# Shaping a minibinder against a Corynebacterium IrrE-like protein

A tryptophan, with its broad aromatic ring, sits on a helix at this site on the target, an IrrE N-terminal-like domain-containing protein from Corynebacterium. The binder is a 92-residue minibinder. All structures and shifts in binding here are computed, and none has been checked by measurement.

Target sequence: MTITTTDPEAYARENNIAVDDHHGGEKGRRHPDGSITLRSDLGPIARRCTLAHELGHHTYGHQPTANQVLHNRQERRADEYAARMLIDPDAYQEAEAQYGPHVGAIAWALGVTRHLVEVWRAMVHTTPHKITVRN

Starting binder: YSDYRDRDDGRTDREKEREFERNIRELRRIIRELEDFARNGASREAIEEARDAFQDVAFNNGLDIDELNARRYAIAKRAIDRFARIMRELER

Predicted complex (target, then binder):
Amino acid sequence: MTITTTDPEAYARENNIAVDDHHGGEKGRRHPDGSITLRSDLGPIARRCTLAHELGHHTYGHQPTANQVLHNRQERRADEYAARMLIDPDAYQEAEAQYGPHVGAIAWALGVTRHLVEVWRAMVHTTPHKITVRN
Amino acid sequence: YSDYRDRDDGRTDREKEREFERNIRELRRIIRELEDFARNGASREAIEEARDAFQDVAFNNGLDIDELNARRYAIAKRAIDRFARIMRELER
Repeated sequence: MTITTTDPEAYARENNIAVDDHHGGEKGRRHPDGSITLRSDLGPIARRCTLAHELGHHTYGHQPTANQVLHNRQERRADEYAARMLIDPDAYQEAEAQYGPHVGAIAWALGVTRHLVEVWRAMVHTTPHKITVRN
Repeated sequence: YSDYRDRDDGRTDREKEREFERNIRELRRIIRELEDFARNGASREAIEEARDAFQDVAFNNGLDIDELNARRYAIAKRAIDRFARIMRELER
């Protein structure tokens, strides 16, 4: 039994989603055949978070769009997917209790980008049911 | 997609490396100060000031976990782990 599925590389492999590298340009790409590439110079945290973001686009079936409103929605949804994949609510609460409301410290504790910590916080702000209950 | 936080802060890699080196030197200096406090004693105020300075450089204004390549990440992680260890010792 898998205790967690927060490893995007393992998730991609288990779901037959090809992941390779590309050089230059944007951090991540989805290709017409469903494969994903990640820019080869990404550090380990950026790589993990970028892959999770691209898996969000894959899961939602997003297509490139010239409509700015739809594009921004797609990006937000992919970010939210990545945050849910990589950030455990209990781990977040423990990090915040230990380090206070320091986005950078929390990012280091959770092994995610500061951007995804900010996304997570925004999701909690808009959700009526808070993650204040401990197991 | 390029939409996911294109690297676009405008800095060259050389500028990023110099800033990283400055920040790591400062973090290491603060760690040595905290280790000295653990050996020789220090006021709560001095310890808190050093803790706050470390946090500012590492978490708020200096390092950016989002931008660190593998080498810089490993260096920074070691410093942060060392800080966490000494802070646990000082809290006893």

Each trial alters the best design so far and is compared with it. Changes are always in the binder.

## Trial 1

True or false: A70L/Y73V would boost predicted affinity.

Result: False; it falls sharply. In binder helix 3, A70 grazes target G43 and P44, while Y73 rests against target P44, I45 and W108. The variant has no reliable pose, perhaps because leucine crowds the interface or valine leaves a gap.

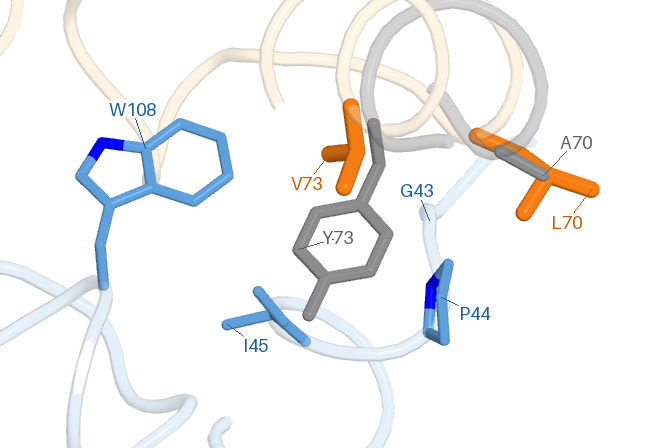
Y73V and A70L near target G43, P44, I45 and W108, with old side chains gray, new ones orange and target residues blue. The close-ups each come from a single predicted structure, whose polar contacts are dashed; the text follows the consensus of the predictions, so the two can differ.

## Trial 2

Would R5E/F59I/I80A disrupt modelled binding?

Result: Yes, severely. Binder R5 lies against target H115, F59 against target G104, A105 and W108, and I80 against W108 too. No dependable complex emerges. Shrinking two hydrophobic partners of the tryptophan may be responsible, though the charge reversal could contribute.

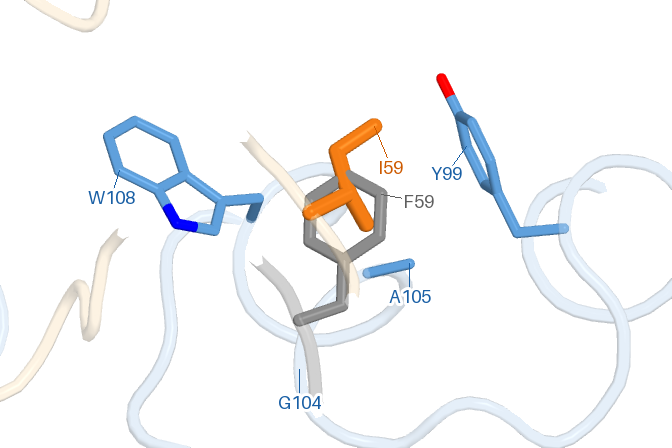
F59I beside target Y99, G104, A105 and W108.

## Trial 3

Does D66E weaken or strengthen the predicted grip?

Result: It strengthens it, and is kept. In the loop before binder helix 3, aspartate touches target T113 and R114 and hydrogen-bonds to the R114 backbone. Glutamate instead meets target A46 and T113 and forms a salt bridge with K27, which its extra carbon probably brings within reach.

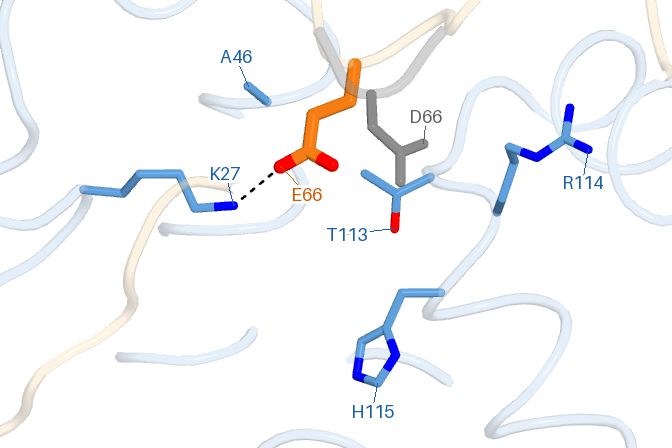
D66E among target K27, A46, T113, R114 and H115.

## Trial 4

What is the expected effect of Y1S/F83Y?

Result: Enhanced binding is expected, and both changes stay. The binder's first residue trades packing on target P64 for a faint brush with H57 and E75. In binder helix 3, position 83 goes from no lasting contact to grazing target Y99. Such light contacts do not explain the gain.

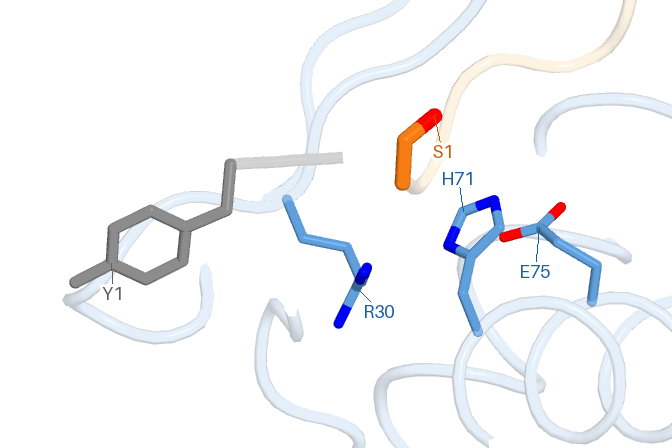
Y1S near target R30, H71 and E75, with the old binder overlaid on the new pose.

## Trial 5

True or false: R5D/N60T/I65P/I80V would raise computed affinity.

Result: True, and all four carry forward. Binder position 5 gives up a faint touch on target K27, and position 60 swaps a hydrogen bond to target H102 for packing. P65 keeps isoleucine's contacts with target I45 and W108, and may stiffen its loop. V80 touches target Y99 as well as W108.

Elsewhere, binder D64 settles against target R114, while D81 and R88 hydrogen-bond to target Y99 and the Q98 backbone, respectively. The broader interface may help, but no single change can take the credit.

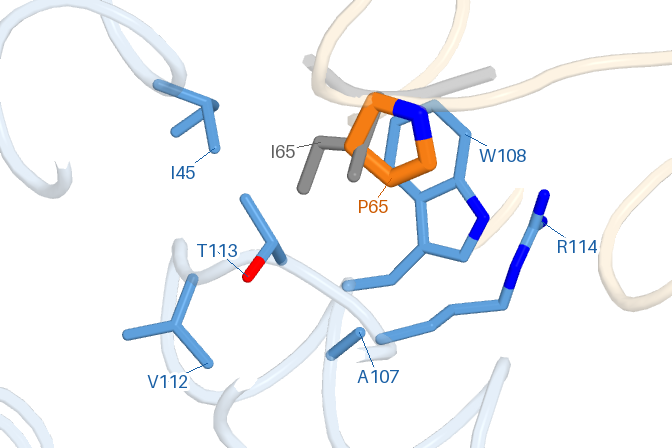
I65P beside target I45, A107, W108, V112, T113 and R114.

## Trial 6

Would I31L disturb predicted binding?

Result: No, it looks about the same, and the change is not kept. Neither of these similar side chains in binder helix 1 makes steady contact with the target. Binder Y4 loses its packing on target K27 at no evident cost.

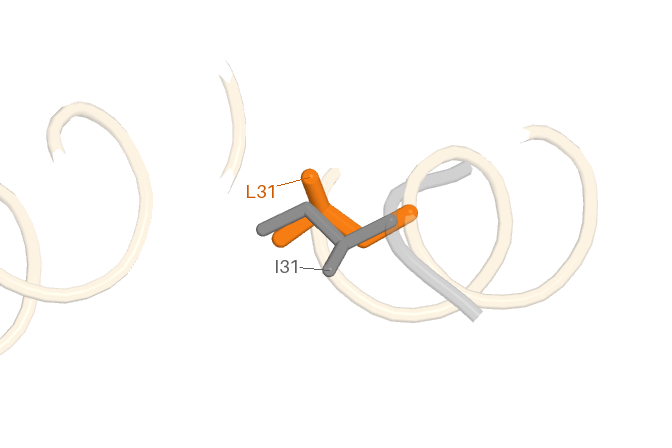
I31L, with no target residue close enough to draw.

## Trial 7

Does D64F loosen or tighten the modelled grip?

Result: It loosens it. Binder loop residue D64 forms a salt bridge with target R114; phenylalanine still lies against the arginine but cannot pair with its charge. Binder F59 and L63 also lose backbone hydrogen bonds to R114, and E66 loses its bridge to target K27. New contacts, including binder D6 pairing with K27, apparently fail to compensate.

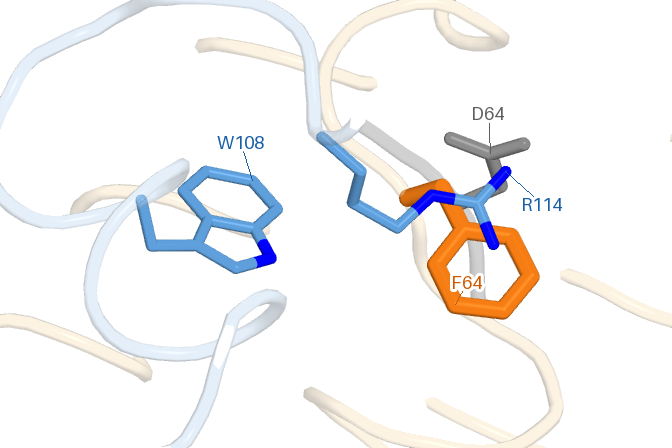
D64F beside target W108 and R114.

## Trial 8

What should we expect from D64F/A76G/D81N?

Result: Diminished binding is predicted. The binder's salt bridges to target R114 and K27 disappear again. In helix 3, G76 only grazes target W108 where alanine packed against it, and N81 retains the hydrogen bond to target Y99. D64F alone already sets binding back in the model, so the other two need not be harmful.

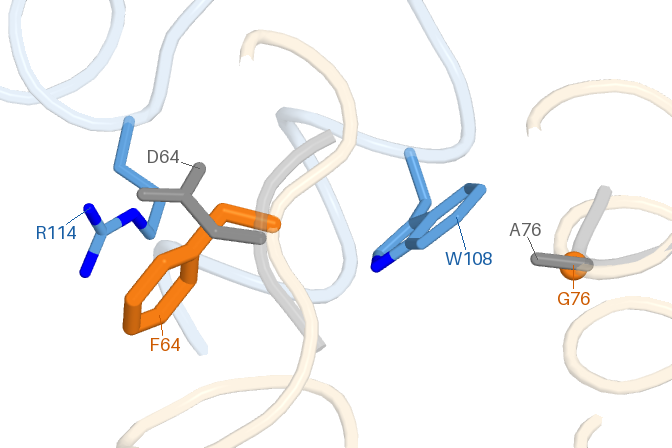
D64F and A76G near target W108 and R114.

## Trial 9

True or false: D64Y/E66L would improve predicted affinity.

Result: False; it drops steeply. Binder Y64 makes no lasting target contact, and L66 lies against target I45, A46 and T113. Both acids are gone, along with their salt bridges to target R114 and K27. Hydrophobic contact seems a poor substitute for this charge pairing.

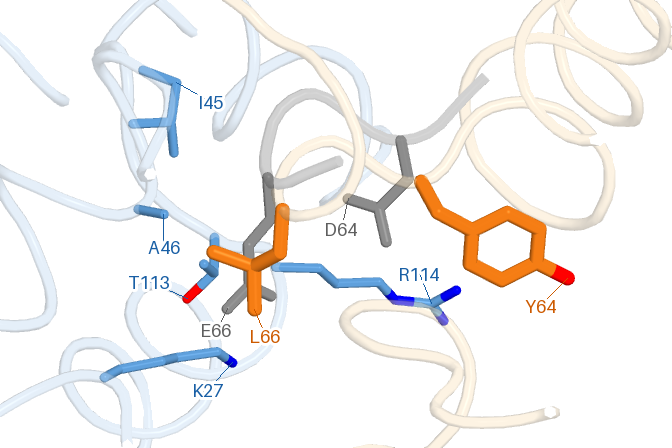
E66L and D64Y among target K27, I45, A46, T113 and R114.

## Trial 10

Would E66N/A84T disrupt computed binding?

Result: Yes, badly. Binder N66 still touches target A46 and T113 but, shorter and neutral, loses the K27 salt bridge. In helix 3, T84 adds a hydrogen bond to alanine's contact with target Y99 and also touches Q98. Yet binder V80 and D81 lose their hold on Y99, and R88 its bond to Q98, suggesting that threonine displaces its neighbors. Either change could be responsible.

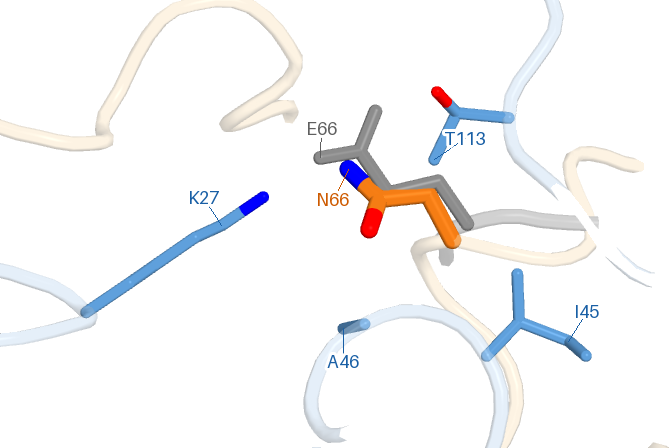
E66N beside target K27, I45, A46 and T113.

## Trial 11

Is Y4W/K77Y/V80R predicted to weaken or strengthen the grip?

Result: To weaken it greatly. Binder Y4 lies against target K27, K77 against target W108, and V80 against target Y99 and W108. With all three enlarged, no credible pose is found. Crowding is plausible, as is the cost of placing arginine's charge in a hydrophobic spot.

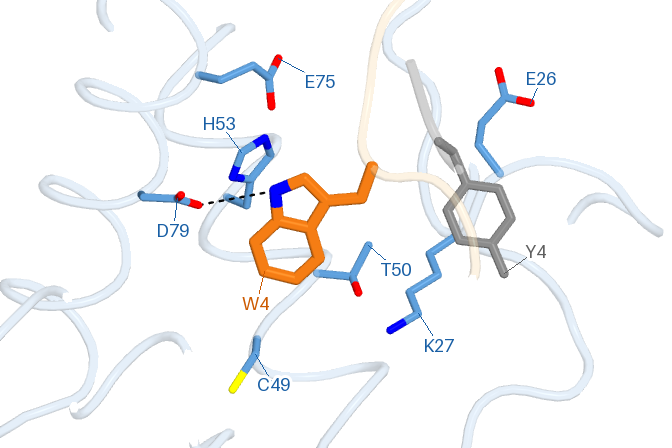
Y4W near target E26, K27, C49, T50, H53, E75 and D79.

## Trial 12

In short, what is the expected effect of T60D/P65I/E66Q/D81N?

Result: Binding is expected to decline. Binder D60 hydrogen-bonds to target H102 in place of packing, and I65 meets target I45 and W108 as proline does. Q66 reduces the salt bridge with target K27 to a hydrogen bond, while N81 lets go of target Y99. Neutralizing these two acids may account for the decline.

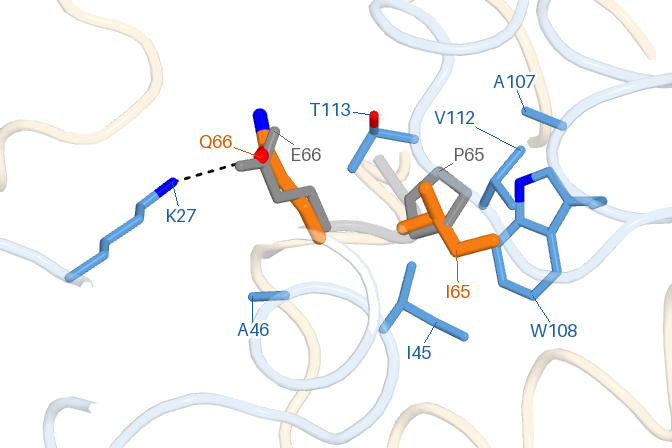
P65I and E66Q among target K27, I45, A46, A107, W108, V112 and T113.

## Trial 13

True or false: L63H/K77E would boost modelled affinity.

Result: False; it falls a long way. Binder L63, in the loop, and K77, in helix 3, both press on target W108, which their replacements hardly reach. The backbone hydrogen bonds from binder 63 to target R114 and binder A58 to W108 also vanish. Leucine and lysine's long carbon chain probably cover the ring better than histidine and glutamate.

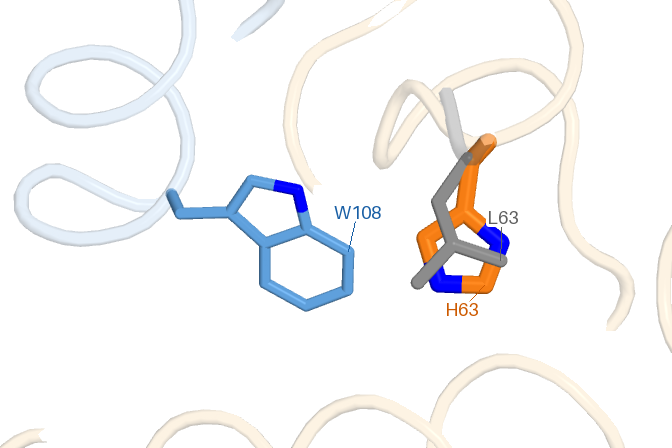
L63H beside target W108.

## Trial 14

Would D3L/A58V/E66H/A76F disrupt predicted binding?

Result: Yes, drastically. Binder D3 only brushes target E75, but A58 and A76 both adjoin target W108, and E66 pairs with target K27. The variant yields no trustworthy pose. Extra bulk around the tryptophan and the lost acid are both possible causes.

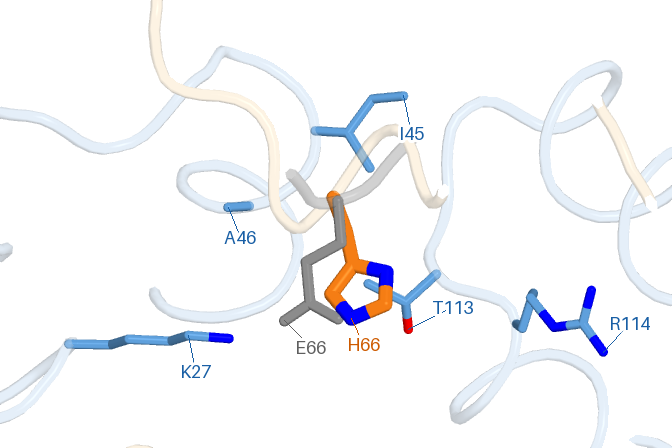
E66H near target K27, I45, A46, T113 and R114.

## Trial 15

Does S2D/I24M/A76G weaken or strengthen the computed grip?

Result: It strengthens it, and all three are kept. Binder position 2 goes from no steady contact to grazing target G28 and E54, while position 24, in helix 1, stays off the interface. G76 touches target W108 less than alanine does, and binder Y73 gains a hydrogen bond to the W108 backbone. Glycine may let the helix settle closer, though its effect is not isolated.

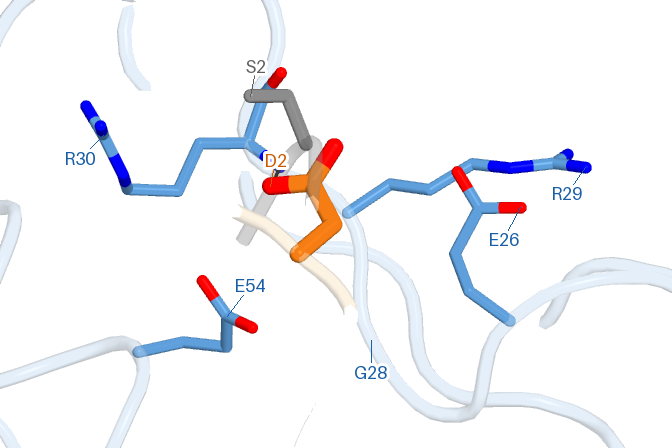
S2D near target E26, G28, R29, R30 and E54, with the old binder overlaid on the new pose.

## Trial 16

What effect is expected from A58V?

Result: Much weaker binding is expected. In binder helix 2, A58 hydrogen-bonds through its backbone to target W108. Valine packs against target A105 and W108, and its backbone bonds to R114 instead. Binder F59 loses both A105 and W108, and T60 its hydrogen bond to target H102. The branched side chain appears to push the phenylalanine out of place.

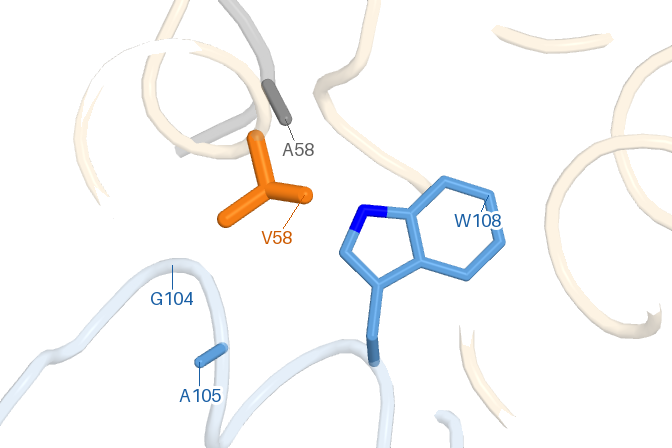
A58V beside target G104, A105 and W108.

## Trial 17

True or false: D2Y/D5T/D8H/N69Y would increase predicted affinity.

Result: False; it goes down. Binder Y2 exchanges aspartate's light touches for packing on target H53, H57 and E75. Binder T5 newly grazes target G25 and E26, H8 loses a faint contact with target R39, and Y69 brushes target D41 and P44 rather than G43 and P44. These loop contacts offer no clear explanation.

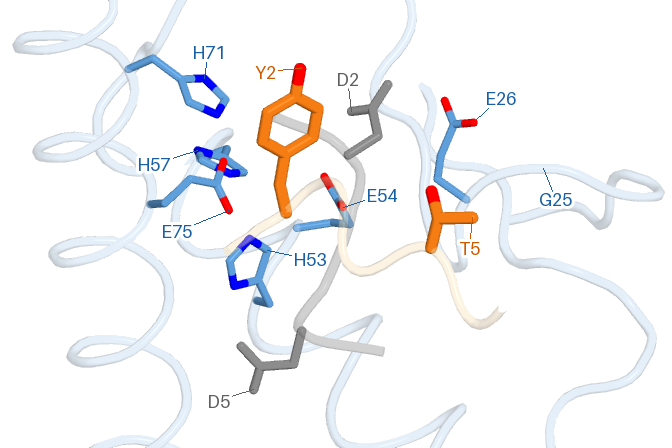
D2Y and D5T near target G25, E26, H53, E54, H57, H71 and E75.

## What the predictions favor

The best design comes from trial 15, with a confidently modelled interface and far better predicted binding than the start. It carries Y1S/S2D/R5D/I24M/N60T/I65P/D66E/A76G/I80V/F83Y.

Final binder: SDDYDDRDDGRTDREKEREFERNMRELRRIIRELEDFARNGASREAIEEARDAFQDVAFTNGLDPEELNARRYAIGKRAVDRYARIMRELER

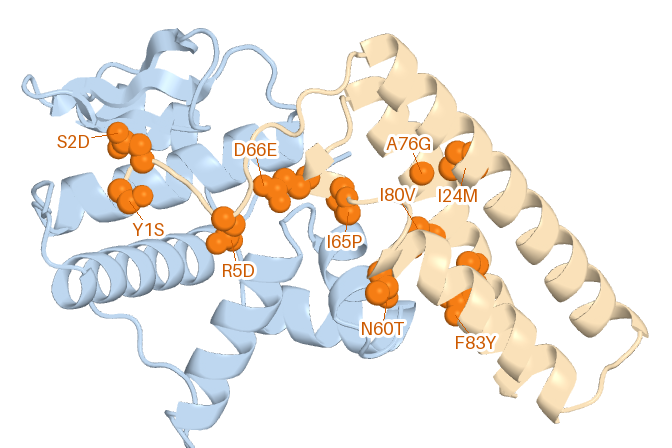
The final complex, with the target pale blue, the binder pale orange and side chains that differ from the start as orange spheres.

The predictions favor surrounding target W108 with aromatic and aliphatic side chains: binder F59, L63, P65, L68, Y73, V80 and the carbon chain of K77. Nearby positions seem best kept small, with alanine at 58 and glycine or alanine at 76.

They also favor two loop acids, binder D64 for target R114 and E66, rather than a shorter aspartate, for target K27. At the edge, binder D81, A84 and R88 meet target Y99 and Q98, and T60 meets target H102.

Avoid neutralizing those loop acids or adding bulk at binder 58. Combined changes also caution against stripping or crowding the hydrophobic cover of target W108, even where a larger side chain offers new contacts.